Client: Which surface of the ArsR family transcriptional regulator does this antibody Fv cover?

Target: MHEDVEEKIVCLLEEILKWIRFQGWRNVKDVLIDVLTDDLSKLIYHYSDGRSSREIAQKVSVSHVTVLRYWRKWAKVGIVEPIRVGGGTRYRKMFELEDFGIEVPEMEKEAEA

Starting design: VH: EVKLLESGPGLVQPSQTLSLTCTVSGFSLTDHEVSWVRQPPGKGLEWIAAIRGKGKKYYNSALKSRLSINRDTSKSQVFLKMNSLQTEDTAIYFCTRNRYYTPFVYWGPGTMVTVSS VL: DIQMTQSPPSLSASLGDKVTITCQASQDIIFSLAWYQQKPGKAPRQLIRYADELALGTPSRFSGSGSGRDFSFSISNVASEDIASYYCLQHSRGYTFGAGTKLEIK

The predicted pose of the binder on its target:
């Protein structure tokens, strides 16, 4: 009797969670498309996997300040999360672009004359 | 050294088709996006069209019905065609290349096109 | 399509002045804005990329700021070689130049 009610509550909560995830997935894709509009932003986001802002900046040939500005903006819209590394704060992507059908651009070749 | 050089007819008549060529050197067209930008005398800059390294083409929506961008990667040339020319199409036409993810860093010197009877 | 509203269309300044030019985007472009200088008879030269990052070789008296829809470009200590037209460019969705600002010295 008591266990039957608890099992029903757990099943209902699991079903609610499935629908919340489904609705959240559509909203995430829409936000990613709306915010990541060019190749640079997609690449910075893709490489935000625990790397420092300076490591990312070097890979994509921008200043690390540009990376930090993107991170701050993305944190406000909820697509990156803070992580603590060595007393500093980095931001990590919460989503993989390819999971949402968003193509990761190829890196531009550096070593042309 | 990255270089771009425009060539074109100079003077054309209204209703004719403009054909411009951008000859590039120091890089491969398959690796970089090239754009056309024009500037009427005494007026501002206007982006016209782009072709990306993988060949995808983009056009200014206001001009799209009259434009065609193409390339010959083996000759390092990018081409622009514009149909149904009018006098307001008189401008200096530049070709320009992005650097990494920064737009329009390398420019040709431009070629003047005058559309007049 | 994103529209760019650049102000003012022209400026007169004395040597040593600080001048400010603004651009407003019709949509949020985050930081995808560049500033170009064009001297008469020449191709444009990029001075600033991503709203506030100086391009290679840009003197430190040039600066940019802003995000979202509202952007500013400033020249501190205006010099005679700064006589030019200045353009913003959005590159978030397609490419749109501002109408330009002509800078003259009094």
């Amino acid at each position: 009797m008591h266990e039957d009610v608890e099992e029903k509550i757990v099943c209902l909560l699991e079903e609610i969670l499935k629908w919340i995830r489904f609705q959240g997935w559509r909203n995430v894709k829409d936000v990613l498309i709306d915010v990541l509009t060019d190749d640079l932003s997609k690449l910075i986001y893709h490489y935000s996997d625990g790397r420092s802002s300076r490591e990312i900046a070097q890979k994509v040939s921008v200043s690390h300040v540009t990376v930090l500005r993107y991170w701050r903006k993305w944190a406000k819209v909820g697509i990156v999360e803070p992580i603590r590394v060595g007393g500093g704060t980095r931001y990590r992507k919460m989503f993989e672009l390819e999971d949402f059908g968003i193509e990761v651009p190829e890196m531009e070749k550096e070593a042309e004359a | 050294e990255v270089k771009l050089l425009e060539s074109g007819p100079g003077l054309v008549q209204p209703s004719q088709t403009l054909s411009l060529t951008c000859t590039v050197s120091g890089f491969s067209l398959t690796d970089h996006e090239v754009s056309w930008v024009r500037q009427p005398p005494g007026k501002g800059l206007e982006w016209i069209a782009a072709i990306r390294g993988k060949g995808k083409k983009y056009y200014n929506s206001a001009l799209k019905s009259r434009l065609s961008i193409n390339r010959d990667t083996s000759k390092s040339q990018v081409f622009l065609k514009m149909n149904s020319l009018q006098t307001e199409d008189t401008a200096i036409y530049f070709c320009t290349r992005n650097r990494y993810y920064t737009p329009f860093v390398y420019w040709g010197p431009g070629t003047m096109v005058t559309v007049s009877s | 399509d994103i529209q760019m509203t650049q102000s003012p269309p022209s400026l007169s300044a004395s040597l040593g002045d600080k001048v400010t030019i603004t651009c407003q985007a019709s949509q949020d472009i985050i930081f995808s804005l560049a500033w170009y200088q064009q001297k008469p008879g020449k191709a444009p030269r990029q001075l600033i990329r991503y709203a506030d990052e100086l391009a290679l070789g840009t003197p430190s008296r040039f600066s940019g700021s802003g995000s979202g829809r509202d952007f500013s470009f400033s020249i501190s200590n205006v010099a005679s070689e700064d006589i030019a037209s200045y353009y913003c460019l959005q590159h978030s969705r397609g490419y749109t130049f501002g109408a330009g600002t002509k800078l003259e010295i009094k």

Consultant: It covers a helical patch around Leu40, Val60 and Tyr70, nearby loops, and the acidic tail around Glu108. All structures and outcomes here are computer predictions, not measurements. Binder residues carry VH or VL and are numbered sequentially along each chain; the others are the target's.

Client: VL Glu53 hydrogen-bonds to Ser63 and Thr66. Does Glu53 to Thr tend to improve or spoil binding?

Consultant: It is predicted to spoil it. The variant has no reliable placement, but threonine is probably too short to reach those partners.

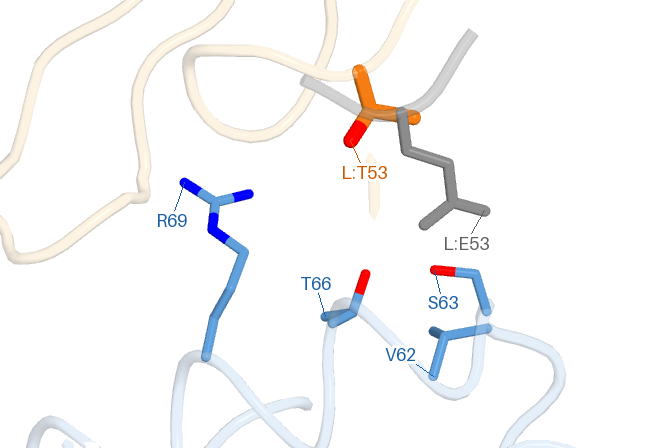
VL Glu53 to Thr near Ser63 and Thr66, with the old side chain gray, the new one orange and target residues blue. These views use one predicted model apiece and draw its polar contacts as dashes; some don't hold up in repeat predictions, and the text doesn't count them.

Client: VH Arg99 only grazes Glu108. Is Arg99 to Asp beneficial?

Consultant: No, it is predicted to be detrimental. The binding geometry is uncertain, though the acidic tail may repel an added carboxylate.

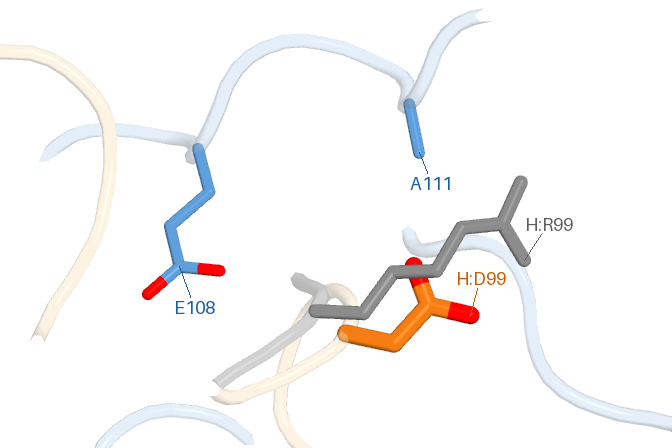
VH Arg99 to Asp, with Glu108 and Ala111.

Client: VL Arg49, in the framework, hydrogen-bonds to the Ser61 backbone. How does Arg49 to Tyr compare with the running best?

Consultant: Its predicted binding is worse, with no dependable pose. A rigid ring may be unable to reproduce arginine's bond.

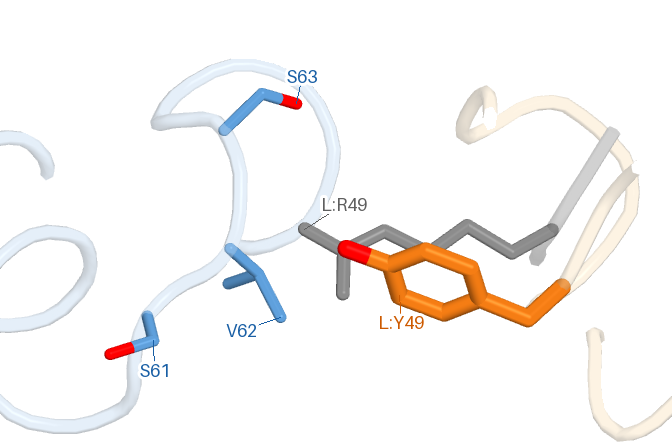
VL Arg49 to Tyr, with Ser61, Val62 and Ser63.

Client: VH Tyr101, in CDR-H3, lies against Asp39, Leu40, Leu43, Val60 and Glu108, hydrogen-bonding to the Glu108 backbone. Rank Tyr101 to Phe against the running best.

Consultant: The running best is expected to bind more strongly. The variant's contacts are unresolved, but phenylalanine keeps the bulk without the hydroxyl, suggesting that hydrogen bonding matters here.

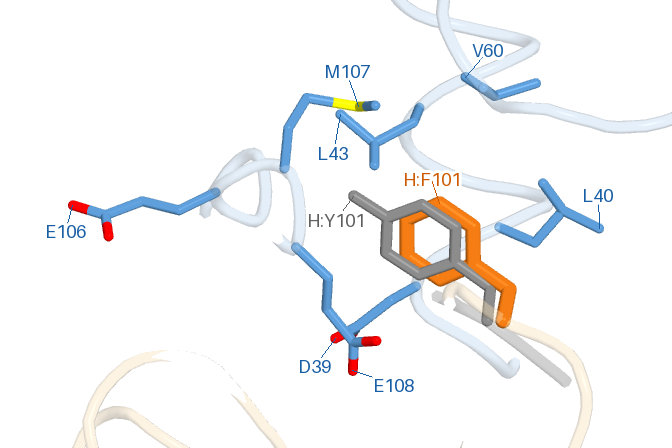
VH Tyr101 to Phe, with Leu40, Leu43, Val60 and Glu108.

Client: VL Phe31 rests on Arg69 and Tyr70. Is Phe31 to Trp favourable or unfavourable?

Consultant: Unfavourable, by prediction. No clear arrangement emerges; the larger ring may not fit against this helix.

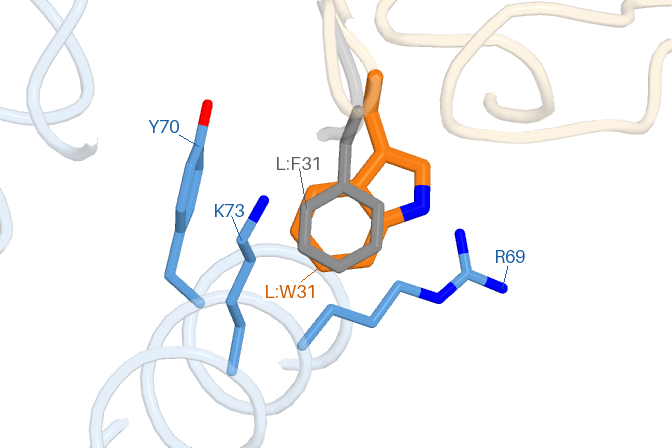
VL Phe31 to Trp, with Arg69, Tyr70 and Lys73.

Client: VL Ile30 nestles against Val35, Tyr70 and Lys73. Does Ile30 to Gly help or hurt?

Consultant: It is expected to hurt, and the docking becomes uncertain. Glycine presumably gives up the nonpolar packing and loosens CDR-L1.

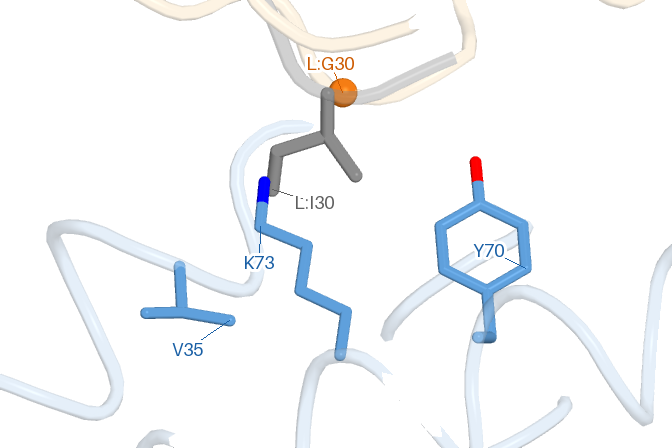
VL Ile30 to Gly, with Val35, Tyr70 and Lys73.

Client: Back at VL Glu53, bonded to Ser63 and Thr66, can Glu53 to Leu be regarded as beneficial?

Consultant: No, it is modelled as detrimental, again without a trustworthy pose. Leucine's side chain cannot accept hydrogen bonds, so this site seems to need both reach and polarity.

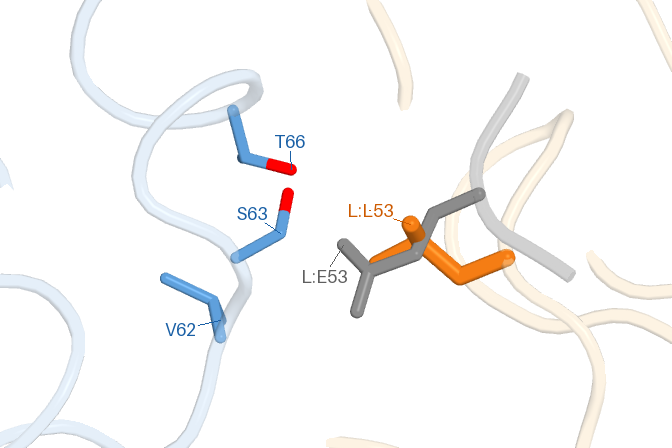
VL Glu53 to Leu, with Val62, Ser63 and Thr66.

Client: VH Tyr101 still sits among Leu40, Leu43 and Val60, bonded to Glu108. Following Tyr101 to Asn, how does the binder compare?

Consultant: It is predicted to bind far better and becomes the running best. Asparagine hydrogen-bonds to the backbone of Val60 and Ser61, and neighbouring VH Tyr100 gains a backbone bond with Leu40. VH Asp31 loses its salt bridge to Lys109 and ends up near the like-charged Glu106. The small amide probably lets CDR-H3 settle into a better fit that outweighs those costs.

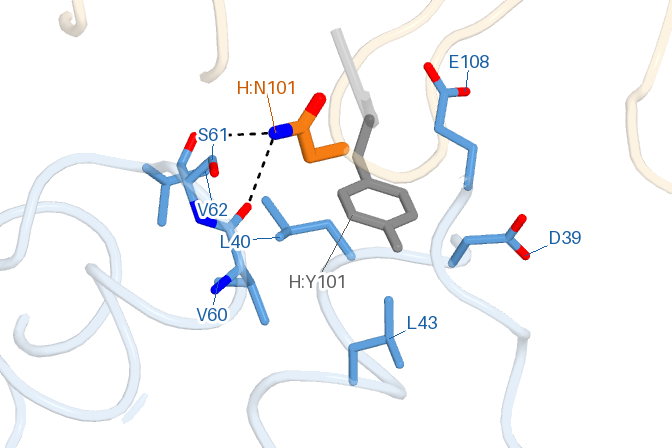
VH Tyr101 to Asn, with Leu40, Val60, Ser61 and Glu108.

Client: VL Tyr50 leans on Leu40 and makes a backbone hydrogen bond to Arg69. Which binds more strongly, Tyr50 to Glu or the running best?

Consultant: The running best, by a large predicted margin. The variant cannot be placed with confidence, but it likely trades ring packing for an unwelcome charge near Asp38.

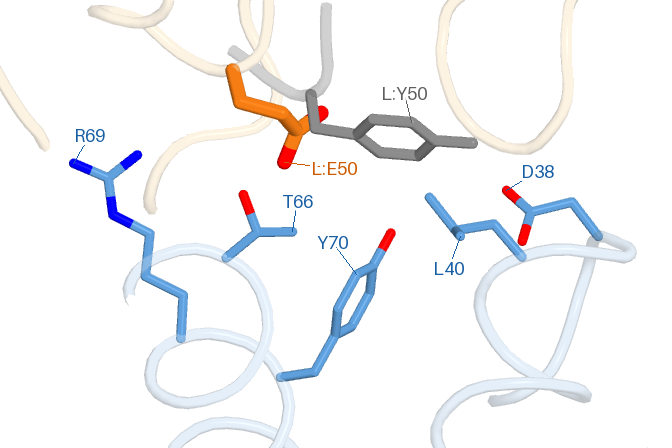
VL Tyr50 to Glu, with Asp38, Leu40 and Arg69.

Client: VH Arg99 now packs against Glu108 and forms a salt bridge with it. State whether Arg99 to Ile is favourable.

Consultant: It is predicted to be highly unfavourable, with no settled geometry. Like aspartate, isoleucine lacks the positive charge that seems to suit the tail.

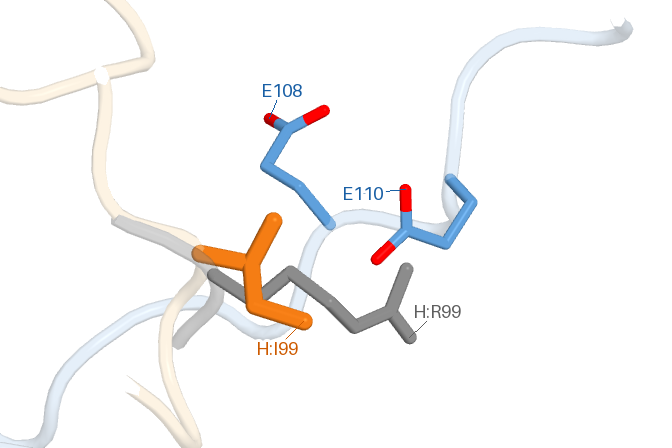
VH Arg99 to Ile, with Glu108 and Glu110.

Client: VH Asn101 holds the backbone of Val60 and Ser61. Does Asn101 to Met improve or spoil binding?

Consultant: It is expected to spoil it badly, and its contacts are unclear. Methionine, like phenylalanine, has no side-chain donor for backbone carbonyls, which may explain both results.

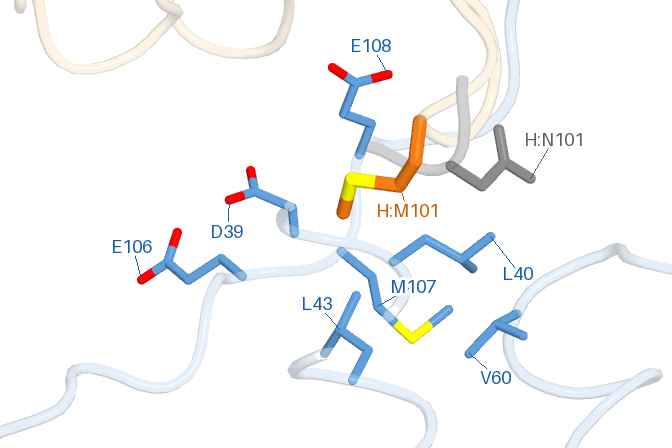
VH Asn101 to Met, with Leu40, Leu43 and Val60.

Client: VL Glu53 now touches Val62 while bonding to Thr66 and the Ser63 backbone. Is Glu53 to Arg beneficial?

Consultant: No, it is computed to be very detrimental, with no credible pose. Arginine has reach but donates hydrogen bonds, whereas all the variants here suggest that an acceptor of glutamate's length is needed.

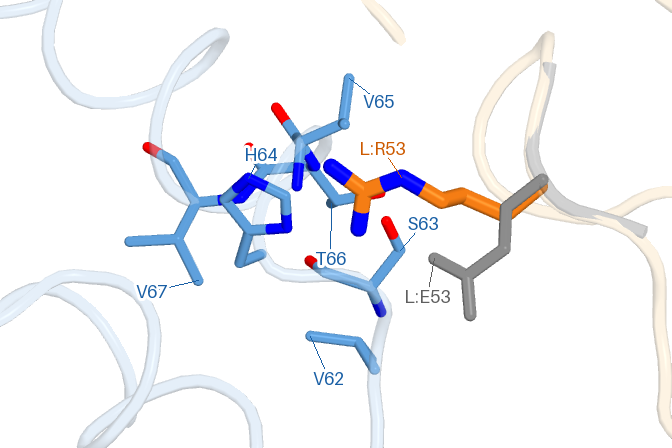
VL Glu53 to Arg, laid onto the earlier design's pose, with Val62, Ser63 and Thr66.

Client: VH Arg52, in CDR-H2, forms a salt bridge with Asp39. How does Arg52 to Gln compare?

Consultant: Its modelled binding is worse. Glutamine makes no lasting target contact, and VH His32 loses a hydrogen bond to Glu108. The missing salt bridge is the likeliest cause.

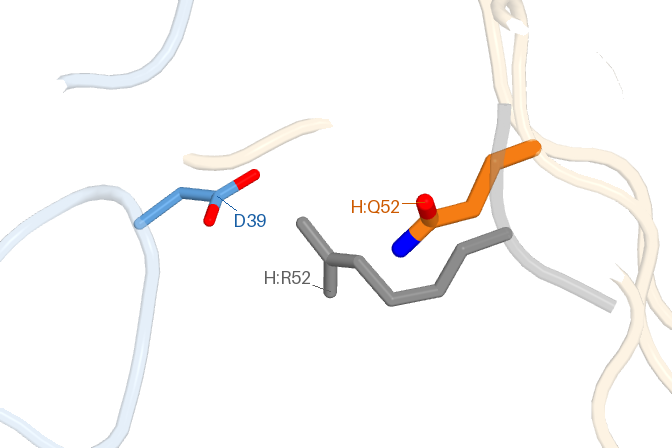
VH Arg52 to Gln, with Asp39.

Client: VH Tyr100 packs against Leu43, Val60, Met107 and Glu108, and hydrogen-bonds to the Leu40 and Val60 backbones. Rank Tyr100 to Phe against the running best.

Consultant: They look about equivalent in the predictions, so tyrosine stays. Phenylalanine keeps the packing without those hydrogen bonds, suggesting that the ring does most of the work.

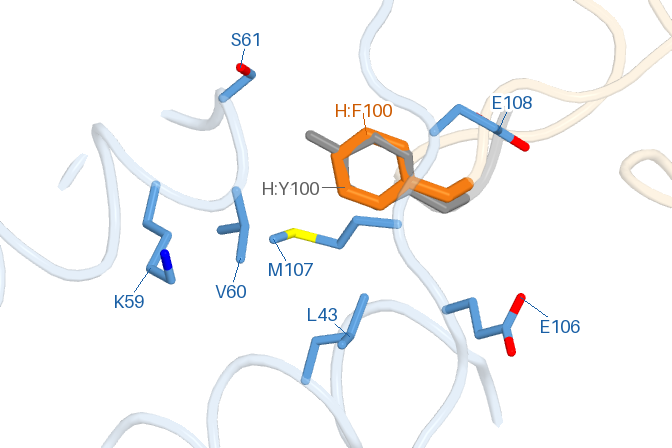
VH Tyr100 to Phe, with Leu43, Val60, Met107 and Glu108.

Client: VL Ser32 now just brushes Thr37, Asp38 and Tyr70. Is Ser32 to Pro favourable or unfavourable?

Consultant: Favourable, as predicted, and it joins VH Asn101 in the running best. Proline touches the same residues just as lightly. Elsewhere, VH Arg99 gains a bond to the Glu108 backbone, while a few contacts drop away, including VL Ile30 with Lys73. The contacts don't clearly explain the gain; proline may stiffen CDR-L1.

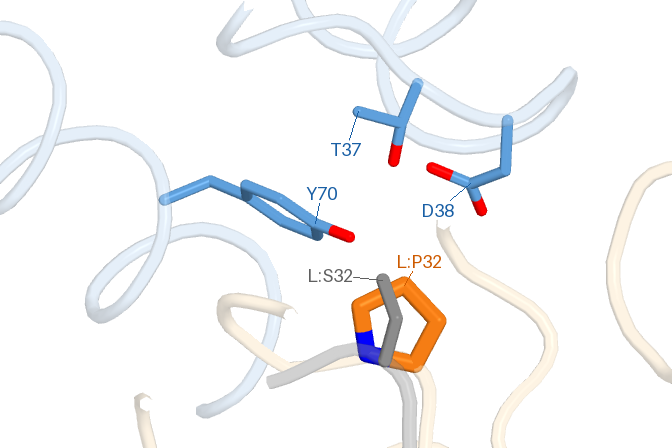
VL Ser32 to Pro, with Thr37, Asp38 and Tyr70.

Client: VH Arg99 now bonds to the Glu108 backbone and forms a salt bridge with Glu110. Does Arg99 to Gln improve or spoil binding?

Consultant: It is predicted to spoil it severely. Glutamine scarcely reaches Glu108, VH Arg97 loses its own salt bridge to Glu110, and VH Tyr100 loses contact with Leu40 and Leu43. New contacts with Glu106 and Lys109 evidently don't compensate. As with aspartate and isoleucine, losing the positive charge probably releases the tail.

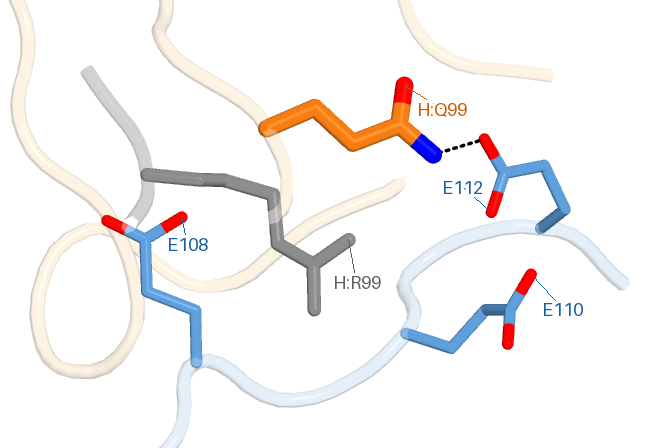
VH Arg99 to Gln, with Glu108, Glu110 and Glu112.

Client: Which design is best overall?

Consultant: The one carrying VH Tyr101 to Asn and VL Ser32 to Pro. It is predicted to bind far better than the start, with a confidently modelled interface.

Final design: VH: EVKLLESGPGLVQPSQTLSLTCTVSGFSLTDHEVSWVRQPPGKGLEWIAAIRGKGKKYYNSALKSRLSINRDTSKSQVFLKMNSLQTEDTAIYFCTRNRYNTPFVYWGPGTMVTVSS VL: DIQMTQSPPSLSASLGDKVTITCQASQDIIFPLAWYQQKPGKAPRQLIRYADELALGTPSRFSGSGSGRDFSFSISNVASEDIASYYCLQHSRGYTFGAGTKLEIK

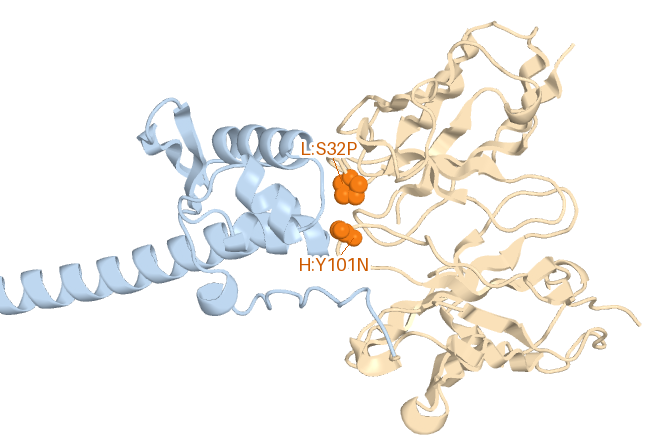
The final complex, with the target pale blue, the binder pale orange and side chains that differ from the start as orange spheres.

Client: What does this target want from a binder?

Consultant: On the heavy chain, the predictions favour arginine at VH 99 for the acidic tail and at VH 52 for Asp39. They favour an aromatic ring at VH 100 against Leu43, Val60 and Met107, beside a small amide at VH 101 for the Val60 and Ser61 backbone.

On the light chain, they favour VL Glu53 accepting hydrogen bonds from Ser63 and Thr66, VL Arg49 reaching Ser61, and proline at VL 32. VL Ile30, Phe31 and Tyr50 supply packing against Val35, Tyr70 and Leu40, respectively.

They disfavour removing those charges, putting a nonpolar side chain at VH 101, stripping VL 30, enlarging VL 31 or placing an acid at VL 50.